Target, a phospholipid-binding protein from Pseudomonas (possibly one domain of it): MKLHSFEHYSHDLAMAARDSWTTARVKSALTRADPNFGLHIHVKTHGGAVSLSGMVDTHRQCDQAIELTRSVQGVVDVEASGLRTHVFKPGTYDDE
Starting design, a 64-residue minibinder made of three helices: MSFEELIQQFLRELKRALEAGASRRELRRMFRRYERKFALFMGREEARRAPRKLWRMVERAFLN

Co-folded model of the target and the binder:
């Protein structure tokens, strides 16, 4: 199939561009808050809906990752069912 | 300039470039300019990686 017109793809291109930059922005925000977020959280965006998956240490870190993601301009929804906690944390207890 | 405003600026310039029949070289140069601009919001590595899927879409639709 031969495609010649920006009009044919303009909606898909705009959505792909916005999603791509939004994903990068979310990953940056997570990494700045905690380098382990950047290492262990996978981020996908589709139509402004962001999916988080991977591993964090505590439920508070899970809540923090969700809150940071929601704060990014352009994010309309955050789905985090794939985000799990590592229940083992030797030697420390830290809710802050 | 906000993150949202930069996205809108990128989309306007991309639309104009495609409508004007911009070459592969011209579009790649434009993408590199915006990677530098977006790096202010996310760092250079994230900004470089972010548009890869979009570039492939543009390349397949307009440059093959």
């Amino acid at each position: 199939m031969k495609l010649h017109s920006f009009e044919h793809y303009s909606h898909d291109l705009a959505m792909a561009a916005r999603d791509s930059w939004t994903t990068a922005r979310v990953k940056s925000a997570l990494t700045r808050a905690d380098p382990n977020f950047g290492l262990h959280i996978h981020v996908k965006t589709h139509g402004g809906a962001v999916s988080l998956s991977g591993m964090v240490d505590t439920h508070r870190q899970c809540d923090q990752a969700i809150e940071l993601t929601r704060s990014v301009q352009g994010v309309v929804d955050v789905e985090a069912s794939g985000l799990r906690t590592h229940v083992f944390k030797p030697g420390t207890y830290d809710d802050e | 300039m906000s993150f949202e405003e930069l996205i809108q600026q990128f989309l306007r310039e991309l639309k104009r470039a495609l409508e004007a029949g911009a070459s592969r070289r011209e579009l790649r140069r434009m993408f590199r300019r915006y990677e530098r601009k977006f790096a202010l919001f996310m760092g250079r590595e994230e900004a470089r990686r972010a548009p890869r899927k979009l570039w492939r879409m543009v390349e397949r639709a307009f440059l093959n």

Structures and outcomes here are all computed, not measured, so treat every effect on binding as a model's reasonable guess.

## Candidate 1: K15M and A47M

Two swaps go into the starting design together. Lys15, on the binder's first helix, lies against the target's Phe6. Ala47, on the third helix, only grazes the target's Trp21. Both become methionine, which removes a charge at 15 and adds bulk at 47.

This candidate is a far poorer predicted binder, so the starting design stays as the working design. The model no longer places the binder reliably, which leaves no new contacts to read. Neither swap can be singled out, and the contacts don't explain the size of the drop.

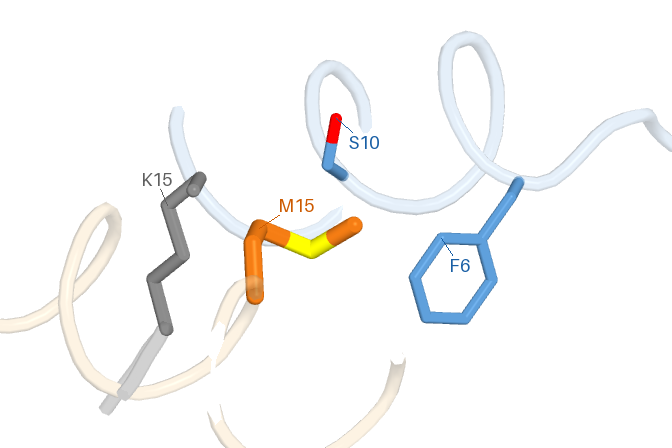
K15M on the binder, with the target's Phe6 and Ser10; the old side chain is gray, the new one orange and the target's residues blue. The close-ups each come from a single predicted structure, whose polar contacts are dashed; a bond that most other predictions lack is treated as absent in the text.

## Candidate 2: A50L

Ala50 sits on the binder's third helix, where its small side chain rests on the target's Trp21. The swap to leucine keeps the position nonpolar but makes it larger.

Predicted affinity rises, and A50L is carried forward. The whole binder shifts in the predicted pose. Leu50 now lies against the target's Ala17 and Ser20, while the binder's Phe3 and Ile7 both reach Ala17. Phe3 gives up Thr22 and Arg25 in exchange. The likely reason is size: leucine can fill space beside small target residues that alanine leaves empty.

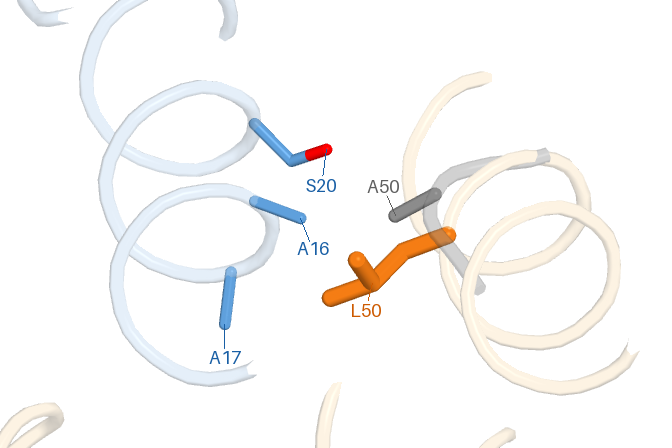
A50L beside the target's Ala16, Ala17 and Ser20, with the old binder laid onto the new pose.

## Candidate 3: Q9E

Gln9, on the first helix, has no steady contact with the target. The swap to glutamate adds a negative charge without much change in size.

The prediction hardly moves, and the working design keeps Gln9. Glu9 has no steady target contact either, which probably explains why the added charge matters so little.

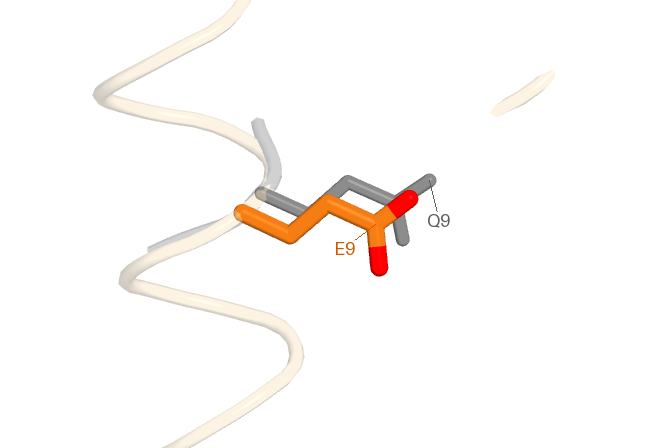
Q9E on the binder's first helix, where no target residue is close enough to be drawn.

## Candidate 4: F3G and L50N

Phe3, near the start of the first helix, covers the target's Ala17 and Trp21. Leu50 covers the target's Ala17 and Ser20. One swap removes the side chain at 3, and the other puts a polar one at 50.

The pair makes a far poorer predicted binder and is dropped. Gly3 has little left to offer Trp21, and Asn50 keeps Ser20 but loses Ala17. Further off, the binder's Leu11 loses the target's Ser10, Leu18 loses Leu3, and Glu45 loses its salt bridge with Lys27. Both swaps take away nonpolar surface, a plausible cause, though their shares can't be separated.

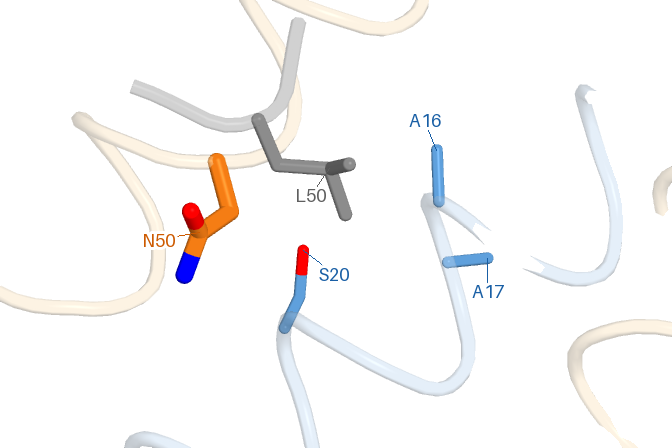
L50N beside the target's Ala16, Ala17 and Ser20.

## Candidate 5: F3Y and E45R

Phe3 is again in contact with the target's Ala17 and Trp21. Glu45, on the third helix, forms a salt bridge with the target's Lys27. The first swap adds a hydroxyl to the aromatic ring, and the second reverses a charge.

Predicted affinity stays about level, so neither swap is kept. Tyr3 holds both of Phe3's contacts, and its side chain adds a hydrogen bond to the backbone of the target's Ala17. Arg45 puts a positive charge near the positive Lys27. A small gain at one position may be offsetting a small cost at the other, but the pair can't show that.

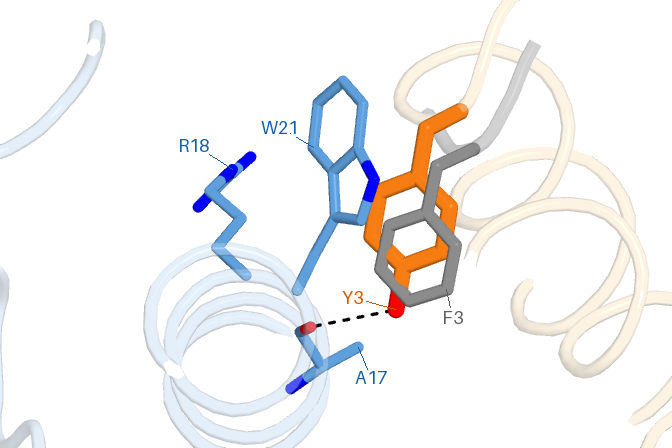
F3Y beside the target's Ala17, Arg18 and Trp21.

## Candidate 6: L18E

Leu18, on the first helix, sits against the target's Leu3 and Phe6, both nonpolar. The swap puts a negative charge there.

This is a poorer predicted binder, and Leu18 stays. Glu18 has only a marginal contact with Leu3 and none listed with Phe6. A charged side chain is probably a poor match for such a greasy patch.

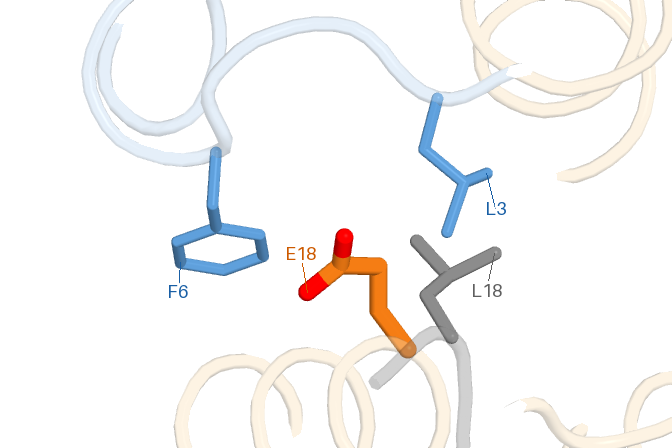
L18E beside the target's Leu3 and Phe6.

## Candidate 7: M42R

Met42, on the binder's second helix, lies over the target's Ser20 and Trp21. Arginine is longer and positively charged.

Predicted affinity falls sharply, and the working design keeps Met42. The model finds no dependable placement for the variant, so its contacts can't be compared. The likeliest reading is that a charge does not suit a spot where a nonpolar side chain covers tryptophan.

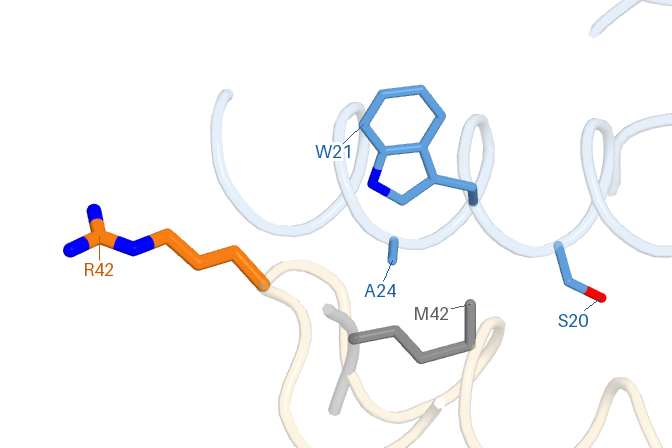
M42R beside the target's Ser20, Trp21 and Ala24, with the variant laid onto the earlier design's pose.

## Candidate 8: E45Y

Glu45 is back in its salt bridge with the target's Lys27, and this time it is swapped alone. Tyrosine is neutral, aromatic and bulkier.

The candidate comes out roughly equal to the working design, which stays unchanged. Tyr45 makes only slight contact with Lys27, and the salt bridge is gone. That pairing therefore seems to contribute little to the predicted affinity.

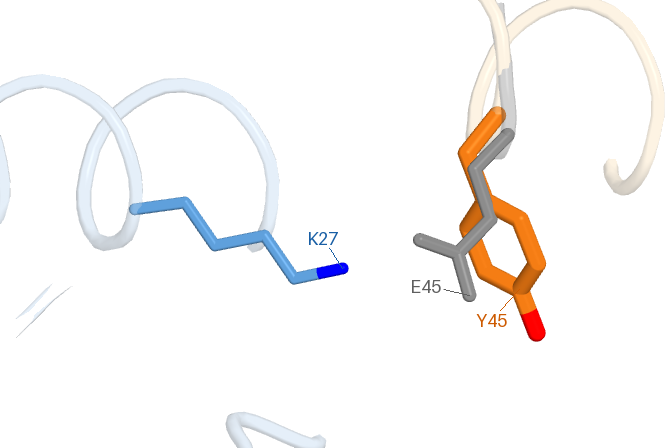
E45Y beside the target's Lys27.

## Candidate 9: E46K

Glu46, next along the third helix, touches the target's Thr23 and forms a salt bridge of its own with Lys27. The swap to lysine reverses its charge.

The result is a poorer predicted binder, and Glu46 remains. Lys46 sits near Lys27 with the same charge, and the neighboring Glu45 loses its salt bridge too. The binder's Phe41 gains the target's Trp21 and Met42 gains Ala24, but these don't make up for the change. Repulsion between like charges is the probable cause.

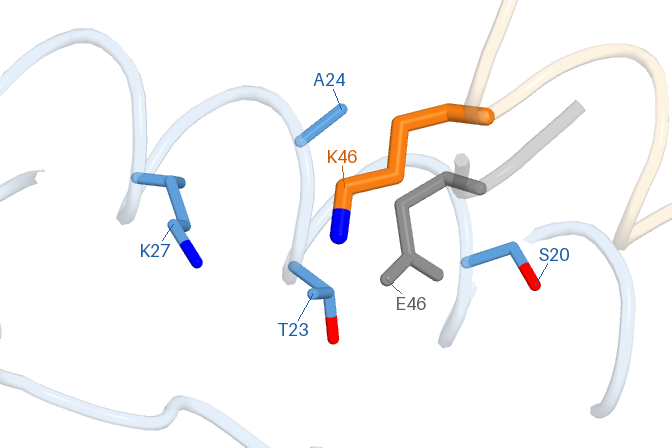
E46K beside the target's Ser20, Thr23, Ala24 and Lys27.

## Candidate 10: E46Q

The same Glu46, with the same contacts to the target's Thr23 and Lys27, now becomes glutamine, which is close in size but neutral.

Predicted affinity is essentially unchanged, and the swap is not adopted. Gln46 loses the salt bridge but forms a hydrogen bond to the target's Ser20 and lies against Thr23 and Ala24. Set beside E46K, this suggests that avoiding a positive charge here matters more than having a negative one.

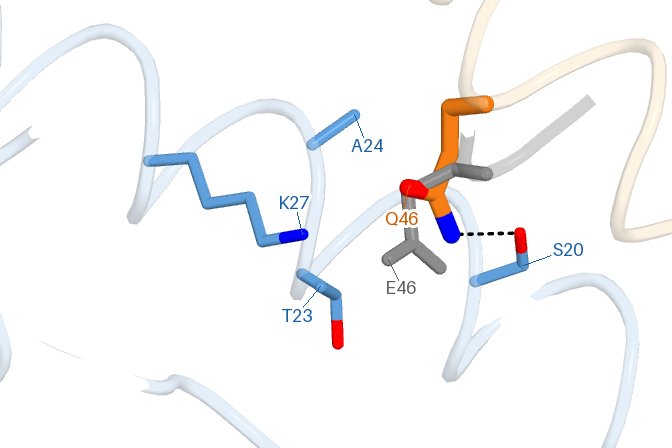
E46Q beside the target's Ser20, Thr23, Ala24 and Lys27.

## Candidate 11: E45D and P51I

Glu45 still pairs with the target's Lys27. Pro51, also on the third helix, has no steady target contact in the working design. Aspartate keeps the charge on a shorter side chain, and isoleucine replaces the proline.

Together they give a better predicted binder, and both are carried forward alongside A50L. Neither new side chain has a steady contact with the target. The changes appear elsewhere: the binder's Phe41 reaches Trp21, Glu46 reaches Ser20 and Leu50 reaches Ala16, while Met57 lets go of Ala16. The direct contacts don't explain the gain, and it can't be assigned to either swap.

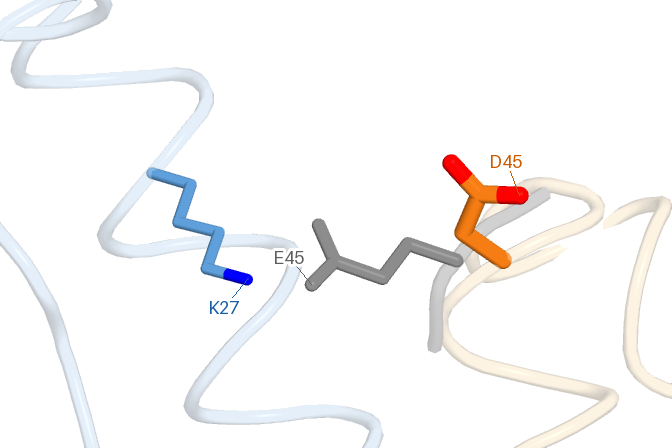
E45D beside the target's Lys27.

## Candidate 12: E19K

Glu19, on the first helix, rests against the target's Leu3. The swap reverses its charge.

Little changes in the prediction, and Glu19 stays. Lys19 keeps the contact with Leu3. Since leucine carries no charge, the sign at position 19 probably matters little.

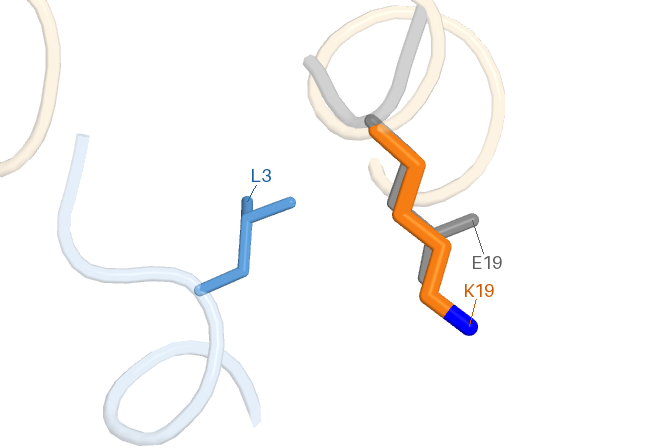
E19K beside the target's Leu3.

## Candidate 13: I7K and L50F

Ile7, on the first helix, lies against the target's Ala14 and Ala17. Leu50 now covers Ala16, Ala17 and Ser20. One swap brings in a charge, and the other a larger aromatic ring.

This pair is a far poorer predicted binder, and both residues stay as they were. No trustworthy pose emerges. A charge among alanines and a ring too large for its space are both plausible causes, and the pair can't tell them apart.

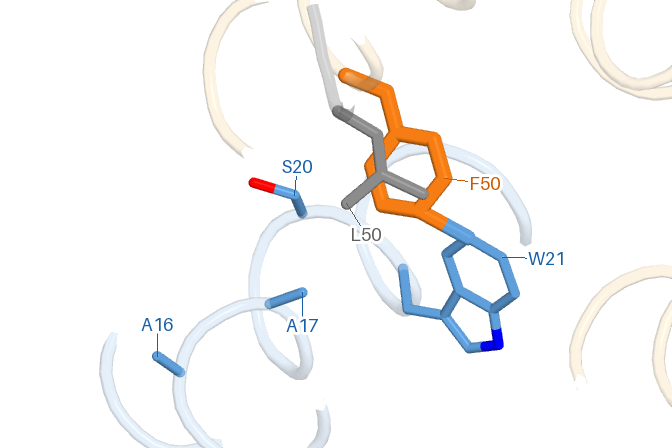
L50F beside the target's Ala16, Ala17, Ser20 and Trp21.

## Candidate 14: V58L and A61L

Val58 and Ala61 sit near the end of the third helix, against the target's Leu13 and Tyr9 respectively. Both become leucine, adding nonpolar bulk.

The candidate is on a par with the working design, which keeps Val58 and Ala61. Both leucines now touch Tyr9. The binder's Phe10 picks up Leu13 and Leu14 picks up Tyr9, but Lys15 loses its salt bridge with the target's Glu7, and Leu18 and Glu19 both lose Leu3. The extra bulk seems to trade contacts rather than add to them.

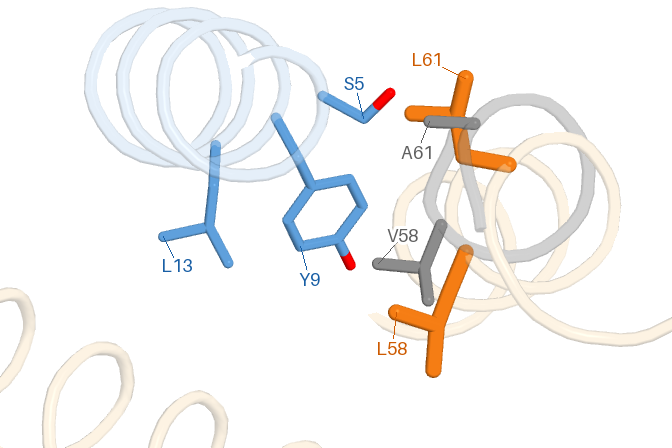
V58L and A61L beside the target's Ser5, Tyr9 and Leu13.

## Candidate 15: L14V and L50K

Leu14, on the first helix, rests on the target's Phe6. Leu50 covers Ala16, Ala17 and Ser20. The first swap trims a nonpolar side chain, and the second replaces one with a positive charge.

Predicted affinity falls steeply, and neither swap is kept. Again the model gives no pose worth reading. Lysine's charge fits badly beside alanines and may account for much of the loss, but L14V was never tried alone.

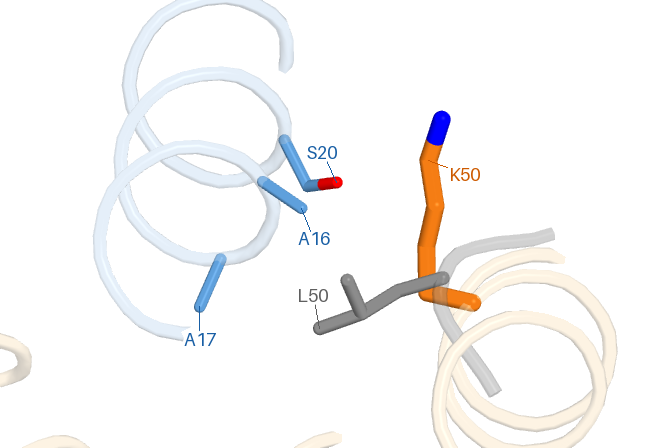
L50K beside the target's Ala16, Ala17 and Ser20.

## Candidate 16: F3Y and M42L

Phe3 covers the target's Ala17 and Trp21, and Met42 covers Ser20 and Trp21. Tyrosine returns at 3 with a new partner, leucine at 42.

The two designs are nearly tied in the prediction, so the working design stands. Tyr3 keeps Phe3's contacts and again bonds to the backbone of the target's Ala17. Leu42 keeps both of Met42's contacts, and the binder's Glu46 gains a hydrogen bond to Ser20. Each swap preserves the nonpolar contact, which probably explains the close result.

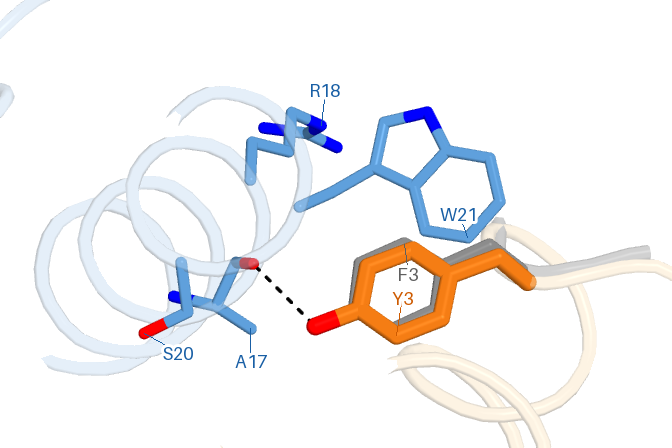
F3Y beside the target's Ala17, Arg18, Ser20 and Trp21.

## The design that comes out ahead

The best design carries A50L, E45D and P51I, and is a far better predicted binder than the starting design: MSFEELIQQFLRELKRALEAGASRRELRRMFRRYERKFALFMGRDEARRLIRKLWRMVERAFLN

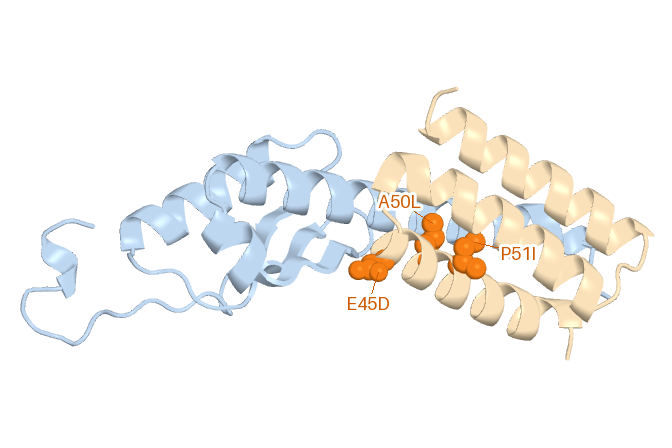
The whole final complex, with the target in pale blue, the binder in pale orange and the side chains that differ from the start as orange spheres.

## What this target wants from a binder

The predictions favor a mostly nonpolar face laid along the target's helices. Around Trp21 and Ala17, position 3 suits an aromatic: phenylalanine and tyrosine come out about equal, though tyrosine was only tried with partners. Position 42 wants a nonpolar side chain, methionine or probably leucine, and not arginine.

Position 50 is best as leucine, which lies against Ala16, Ala17 and Ser20. Alanine is predicted to be weaker there. Asparagine, phenylalanine and lysine all appear in much poorer candidates, but always beside a second swap.

At the other end, Leu18 should stay nonpolar against Leu3 and Phe6. Ile7 and Leu14 also make nonpolar contacts, with the alanines and with Phe6, but the evidence on changing them is shared with position 50. Lys15 is best left alone for now, since its only test also changed position 47.

Near Lys27, avoid a positive charge at position 46, where glutamate and glutamine do equally well. Position 45 is more forgiving, and its salt bridge looks dispensable. Positions 9 and 19 tolerate a change of charge, and 58 and 61 accept leucine together without gain. E45D and P51I are worth keeping as a pair until each is tested alone.